Side-chain replacements in a minibinder against a bacterial CinA domain

An arginine on one helix of the target, a bacterial CinA C-terminal domain-containing protein, marked a binding site that also took in a short strand and several loops. The binder was a helical protein of 85 residues. All structures and effects on binding were computed by modelling the interface, and none was measured.

Target sequence: MTFLSNEQKSLAEEIAATLVERGETVAVAESTTGGLLSAALLWVPGASRYYAGGGVVYTLKSRTVLGGVSAEQYANYRGTTPEMLATLAESMRAQLNVTWCVAESGLAGPTGGRSAPAGRTTVSVAGPAAKSEVFETGSDDREANMIAFTTYGLTMLRDAIKGAPAS

Starting binder: SKLDEFVEKVLEDYKKEPGARKLDEVDVAMLRVFIAQLEKAGFNIEGVSKEMRVKLGKALVPLYYGVPADSDAFQDEIEKLAAAQ

The predicted pose of the binder on its target:
């Protein structure tokens, strides 16, 4: 019994190896994954070489207090958008003075919202090759969605790092 | 500004209510932003009763403390308050 899938472990190992080789670092600002993104990155032995820190920023207040998104940056808040998550990822990246940050926020379920279904998450990677995406599982299974969102966040982070020239 | 004066009145009235949360500077800044969004949605901050100011504090403060960031509860409450005026 393990708390990470083989896919998540493989992704974390790829990320770790590449970051160590390049002397690069990463931070995490996660919501719905509940700490699983950080746990995957920390699972690889020697994680202090690349993992600078992270936080679970599940509520709006926590995005400000822990994530550094000022109240004024909510002036046009209409829920989580790729733009909002890019702001959060860049804020955490700057706060910890790291190369990369992955941010995640979504609706694991079973209850969805009026503008977004359960099983939708937004992931943003800040750094040399910034990208934000919306991902949907099509499921309202809360635990399965948390797992899938974690895999997706790791995939986006891995792809961004490998697609960028070394900093 | 008229917005800042209104926010101060909402805070003053909210603080007196049974069960009111203790608010820090971040809470006040967030409340101001959310009241500004309410104003943009059509809520007129002039001539608002004390009863309505208490209602605003009770409706908006919990949204940023106890609601997941991806919830529609904030947007729903903003639209409800603006429409009810």
């Amino acid at each position: 019994m393990t708390f990470l899938s083989n896919e998540q472990k493989s992704l974390a190992e790829e990320i770790a190896a590449t970051l160590v080789e390049r002397g690069e670092t990463v931070a995490v600002a996660e919501s719905t994954t509940g700490g699983l993104l950080s746990a995957a990155l920390l699972w690889v032995p020697g994680a202090s070489r690349y993992y600078a820190g992270g936080g679970v920023v599940y509520t709006l207040k926590s995005r400000t207090v822990l994530g550094g998104v000022s109240a004024e940056q909510y002036a046009n808040y209409r829920g989580t958008t790729p733009e909002m998550l890019a702001t959060l990822a860049e804020s955490m990246r700057a706060q910890l003075n790291v190369t990369w940050c992955v941010a995640e926020s979504g609706l694991a379920g079973p209850t969805g919202g009026r503008s977004a279904p359960a099983g939708r998450t937004t992931v943003s990677v800040a750094g040399p090759a910034a990208k934000s995406e919306v991902f949907e599982t099509g499921s309202d299974d809360r635990e399965a969605n948390m797992i899938a969102f974690t895999t997706y966040g790791l995939t986006m982070l891995r792809d961004a790092i490998k697609g960028a020239p070394a900093s | 500004s008229k917005l800042d004066e209104f926010v101060e009145k909402v805070l003053e009235d909210y603080k007196k209510e049974p069960g009111a949360r203790k608010l820090d500077e971040v809470d006040v800044a967030m409340l101001r932003v959310f009241i500004a969004q309410l104003e943009k949605a059509g809520f007129n901050i002039e001539g608002v009763s004390k009863e309505m100011r208490v209602k605003l504090g009770k409706a908006l403060v919990p949204l940023y403390y106890g609601v997941p960031a991806d919830s529609d509860a904030f947007q729903d409450e903003i639209e409800k308050l603006a429409a009810a005026q």

Each mutant was built from and compared with the parent, the best design up to that point. Replacements were carried forward only when a mutant became the new parent.

1. Q37R/Y64F was predicted to improve binding. In the binder's second helix, Q37 had hydrogen-bonded to the backbone of target Y74, and R37 reached those of A75 and Y77 as well. Arginine's length and multiple donors plausibly suited this stretch of backbone. F64, in the third helix, kept a main-chain bond to target K61 but stopped packing against L60. Neither replacement could be credited alone, and both entered the parent.

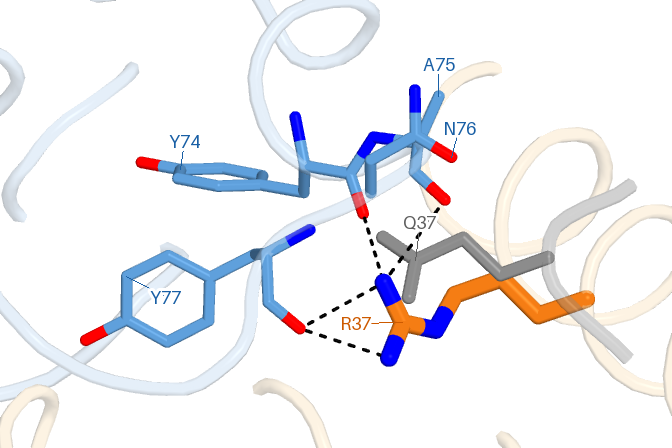
Q37R beside target Y74, A75 and Y77, with the old side chain gray, the new one orange and target residues blue. These views use one predicted model apiece and draw its polar contacts as dashes; a bond that most other predictions lack is treated as absent in the text.

2. The R37Q/D72K substitutions reduced predicted affinity for the target. Q37 lost the backbone bond to target Y77. In the binder's fourth helix, K72 rested against target S115 without the hydrogen bond that aspartate had made, and binder E79 lost its salt bridge to target R114. A positive charge so near that arginine may have been unfavorable.

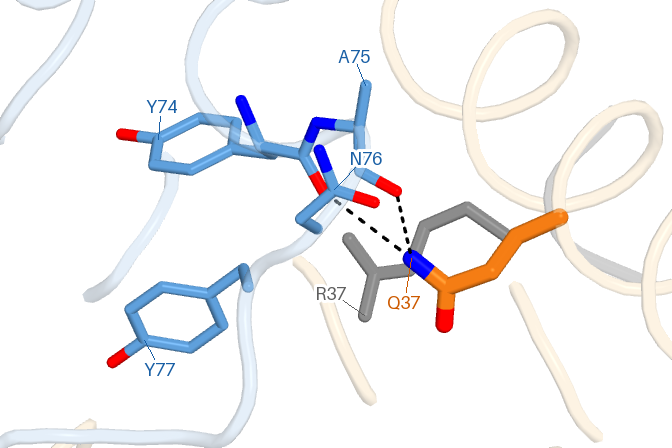
R37Q beside target Y74, A75 and Y77, with the old binder laid onto the new pose.

3. Carrying A29P/P68S, the binder was impaired in modelled binding relative to the parent. Position 29 still only grazed target A71, and loop residue 68 still lay against target Y58, so the direct contacts explained little. Proline may have strained the second helix, while serine may have loosened the loop.

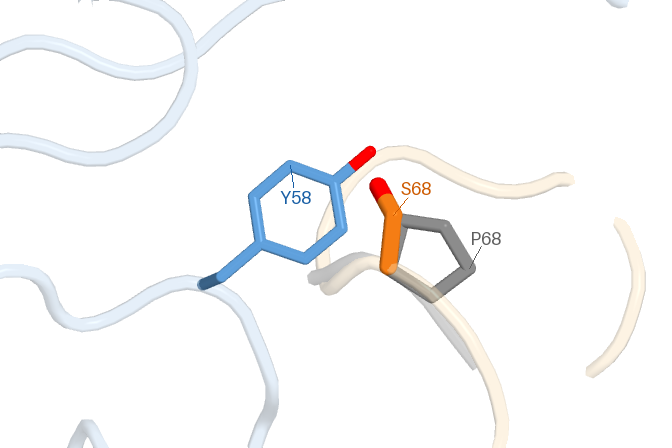
P68S beside target Y58.

4. Weaker binding was computed for A69Q/D70H. Binder loop residue A69 had made main-chain hydrogen bonds to target Y58 and Y77. Its neighbor D70 had formed a salt bridge with target R63 and hydrogen bonds to T80, S105 and the G106 backbone. The larger pair lost all these bonds, leaving Q69 against target G106 and L107, and H70 against L107 alone.

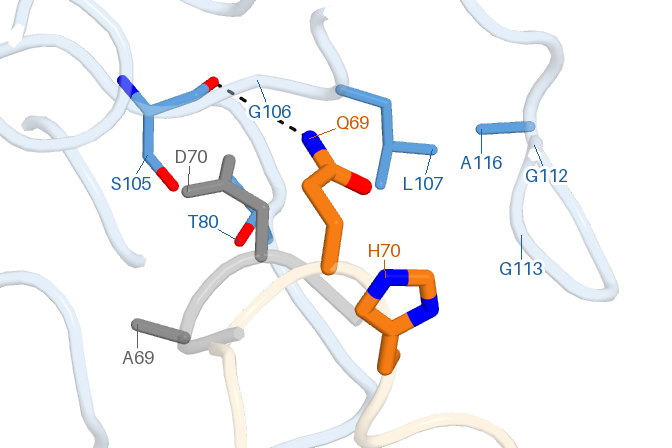
A69Q/D70H near target T80, S105, G106 and L107, with the old binder laid onto the new pose.

5. D27K/V33L was expected to impair binding severely. In the parent's second helix, D27 had paired with target K61, and V33 had fitted against target A71 and Y74. The mutant could not be placed on the target with confidence, so its contacts were unknown. Repulsion between two lysines or crowding by leucine could have been responsible.

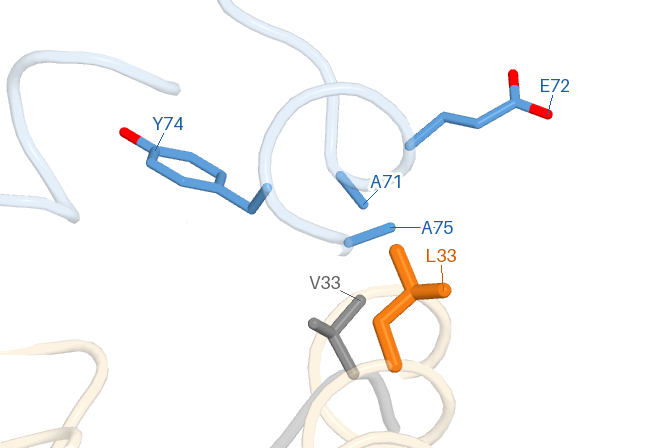
V33L with target A71, E72, Y74 and A75.

6. The D24L/F64K substitutions greatly reduced predicted affinity. Binder loop residue D24 had made a salt bridge with target K61, which leucine scarcely reached. K64 lay against the same lysine but lacked the main-chain bond of F64. Removing a negative charge while adding a positive one presumably made the surroundings of K61 less hospitable.

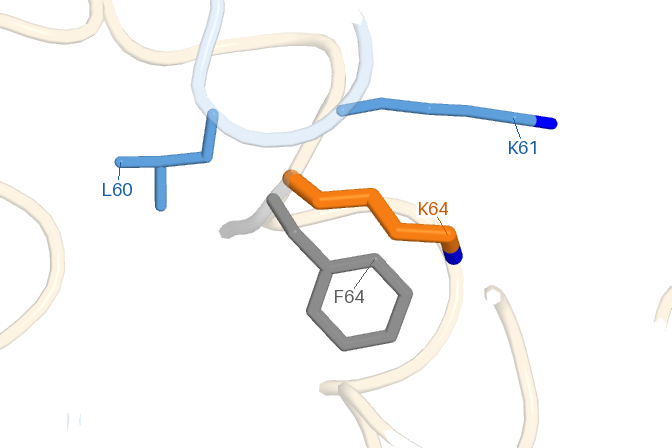
F64K beside target L60 and K61.

7. Carrying Y65W/F74L, the binder was expected to bind better than the parent. Binder loop residue Y65 had hydrogen-bonded to and packed against target K61, whereas W65 only brushed T59 and K61. In the fourth helix, L74 largely gave up phenylalanine's packing on target L60 and Y77. These losses did not explain the gain, although binder V26 and V33 picked up contacts with target K61 and A75, respectively. Both replacements entered the parent.

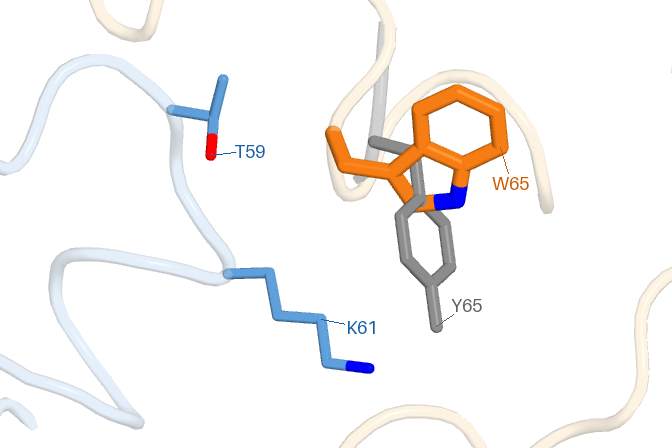
Y65W beside target T59 and K61.

8. Much weaker binding was computed for D70S/D72Y. S70 kept the bond to the target G106 backbone but lost those to R63, T80 and S105. Y72 lay against target G79, abandoning aspartate's hydrogen bonds to S115 and the R114 backbone. The loss of two carboxylates from an arginine-bearing surface was a likely cause.

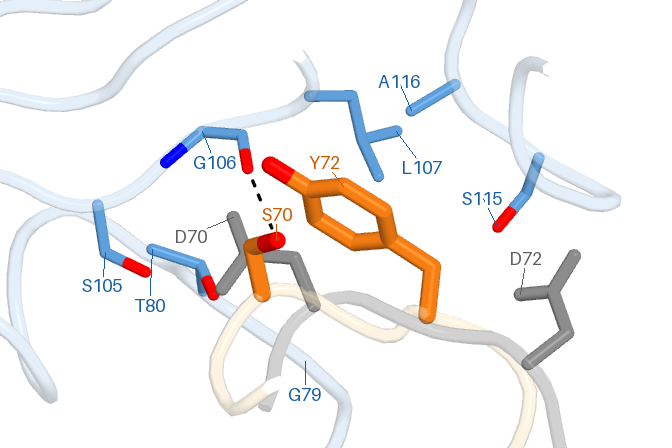
D70S/D72Y near target G79, T80, S105, G106 and S115.

9. M30P/L63A was predicted to weaken binding sharply. From the binder's second helix, M30 had spread across target L60, K61 and Y74, while proline merely skimmed A71. Binder D24 also lost its salt bridge to target K61. Position 63, in the third helix, made little contact before or after. Lost hydrophobic packing and a distorted helix were both plausible causes.

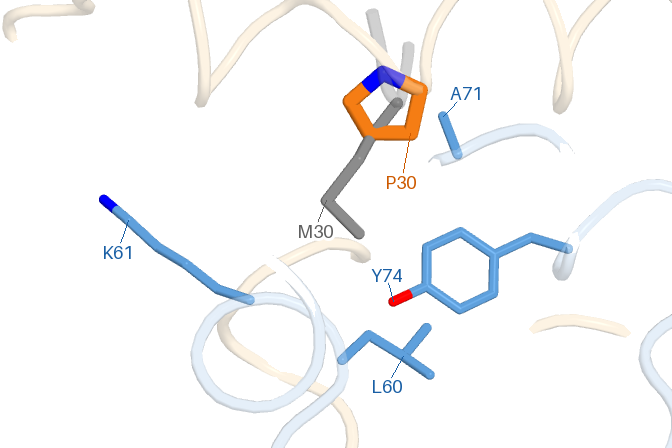
M30P with target L60, K61, A71 and Y74.

10. The F64Y/A69I substitutions lowered predicted affinity by a large margin. Y64 kept the main-chain bond to target K61 and added packing on L60. I69 still bonded to target Y58 but lost alanine's bond to Y77 and its contact with L60. As with glutamine in mutant 4, a larger side chain may have kept this loop from seating fully, though neither was tested alone.

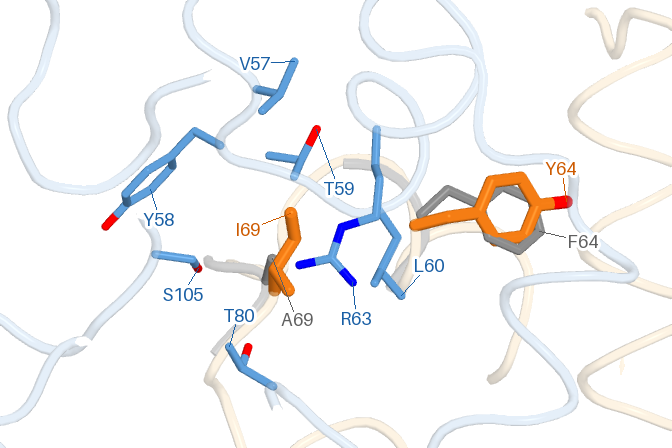
F64Y/A69I near target Y58, T59, L60 and R63.

11. With D24E/D70E, the binder's modelled binding fell below the parent's. E24 made no lasting contact in place of the salt bridge to target K61. E70 held on to target R63, T80 and S105 but lost the G106 backbone bond. Both charges were conserved, which suggested that side-chain length mattered at one or both positions.

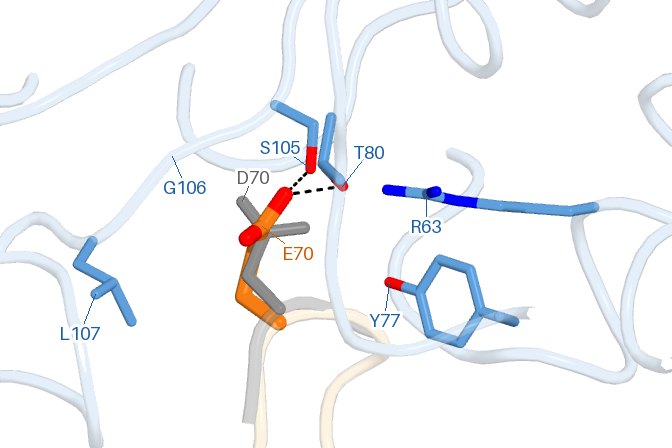
D70E among target R63, T80, S105, G106 and L107.

12. Far weaker binding was computed for F64Y/D70G. Y64 again retained its main-chain bond to target K61. Glycine, having no side chain, lost the salt bridge to target R63 and all the hydrogen bonds of D70. The vacated polar site was the more evident explanation, but a cost from tyrosine could not be excluded.

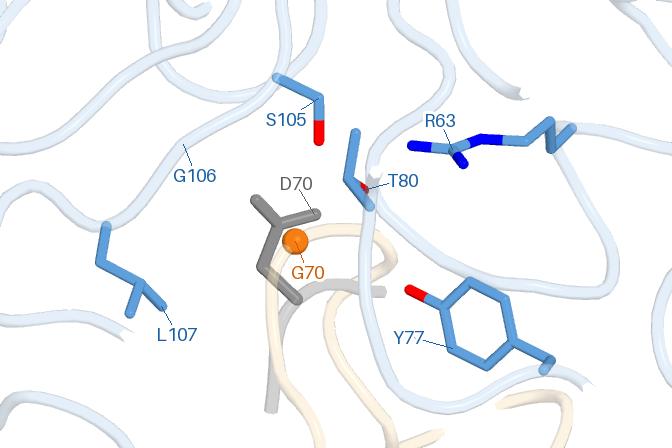
D70G among target R63, T80, S105, G106 and L107.

13. D70T/D76E was expected to impair binding. Like serine, T70 bonded to the target G106 backbone but not to R63, T80 or S105. In the binder's fourth helix, lengthening D76 to glutamate broke a salt bridge with target R114. Two ion pairs were thus lost together, and either might have accounted for the decline.

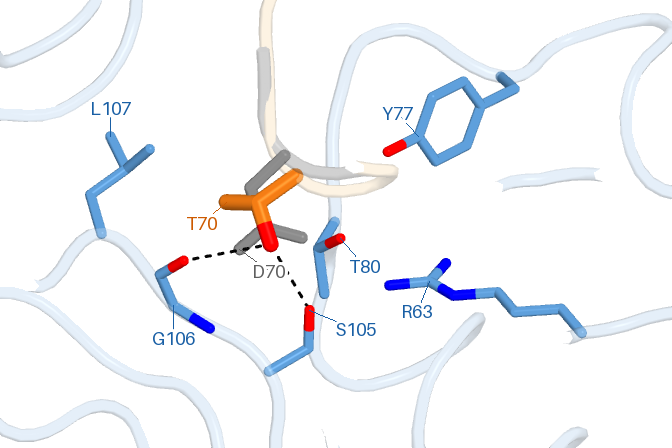
D70T among target R63, T80, S105, G106 and L107.

14. The D72Q/L74F substitutions decreased predicted affinity. Q72 kept a hydrogen bond to target S115 but exchanged the R114 backbone bond for one to G79. F74 regained packing on target L60 and Y77. The added contacts did not explain the result, although losing the negative charge near target R114 was a feature shared with K72 and Y72.

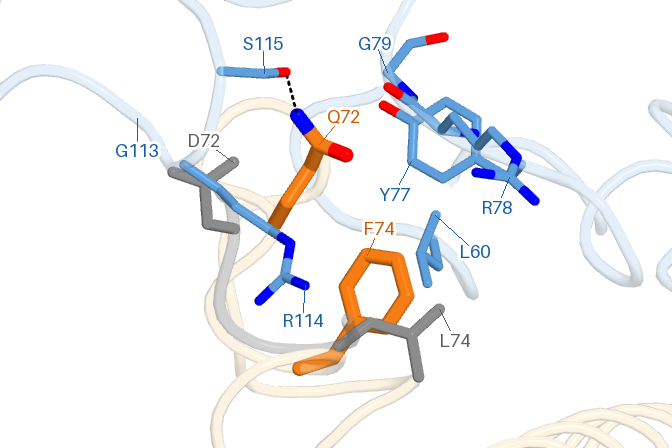
D72Q/L74F near target L60, Y77, G79, R114 and S115.

15. Carrying F34Y/R37Y, the binder was predicted to bind far less well than the parent. Position 34, in the second helix, stayed at the fringe of target L60. Y37 found no stable partner, forfeiting arginine's bonds to the backbone of target Y74 and Y77 and its packing on A75. A rigid ring with one hydroxyl was probably a poor stand-in for a flexible side chain with several donors.

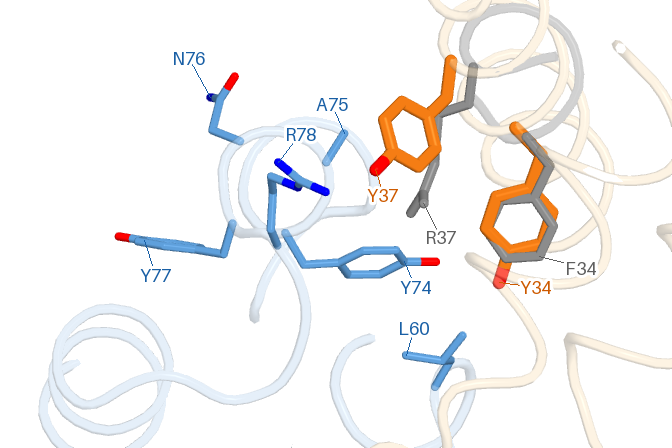
F34Y/R37Y near target L60, Y74, A75 and Y77.

16. Looser binding was computed for D24S/L63V. Serine, like leucine and glutamate before it, failed to keep the salt bridge from position 24 to target K61. V63 remained only marginally in touch with target L60. The missing ion pair was the clearest change, though valine might also have disturbed the binder's third helix.

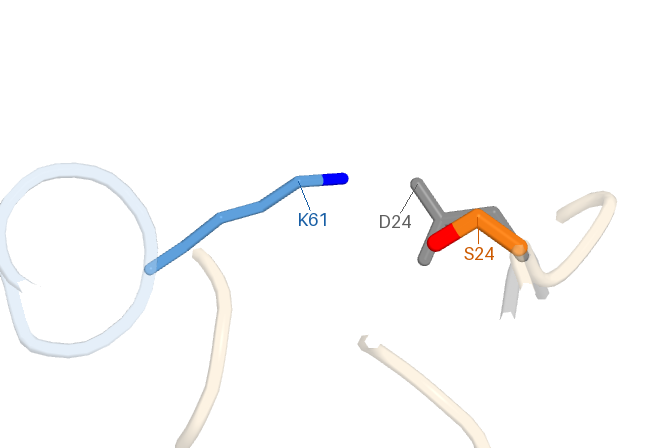
D24S beside target K61.

17. R37N/Q75E was predicted to weaken binding. N37, apparently too short, made neither of arginine's backbone bonds and only grazed target A75. In the binder's fourth helix, Q75 had lain against target R78. Glutamate there formed no salt bridge with either R78 or R114, despite the complementary charge.

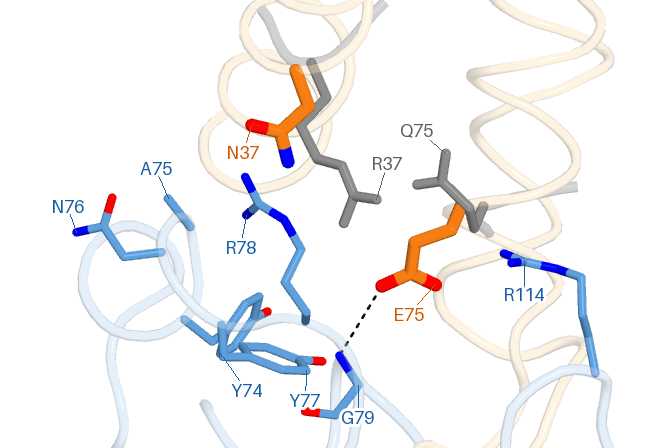
R37N/Q75E near target Y74, A75, Y77, R78 and R114.

The best design was mutant 7, which differed from the start by Q37R/Y64F/Y65W/F74L. Its interface was modelled with confidence, and its predicted binding was much better than that of the starting binder.

Final binder: SKLDEFVEKVLEDYKKEPGARKLDEVDVAMLRVFIARLEKAGFNIEGVSKEMRVKLGKALVPLFWGVPADSDALQDEIEKLAAAQ

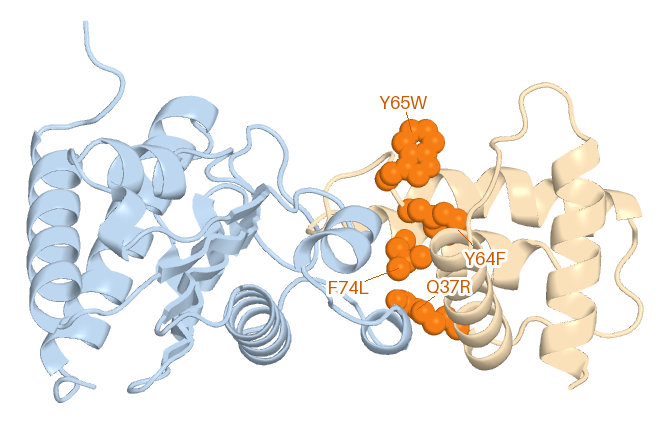
The final complex, with the target pale blue, the binder pale orange and side chains that differ from the start as orange spheres.

Because replacements came in pairs, the preference at any one position remained an inference. The predictions favored short acidic side chains on the binder: D70 among target R63, T80, S105 and G106, D24 and D27 at target K61, and D72 and D76 at the loop bearing target R114 and S115, joined there by the longer E79. They also favored a long hydrogen-bond donor, R37, against the backbone of target Y74 and Y77, and a small residue, A69, where the binder's main chain met target Y58 and Y77. Binder V26, M30 and V33 supplied hydrophobic packing along the target helices, and the best design combined these with F64, W65 and L74.

The changes to avoid, on these predictions, were lysines near target K61 or R114, prolines in the second helix, bulk at binder position 69, and loss of the arginine at 37. Above all, every mutant that replaced D70 was computed to bind more weakly, even the one that kept its charge.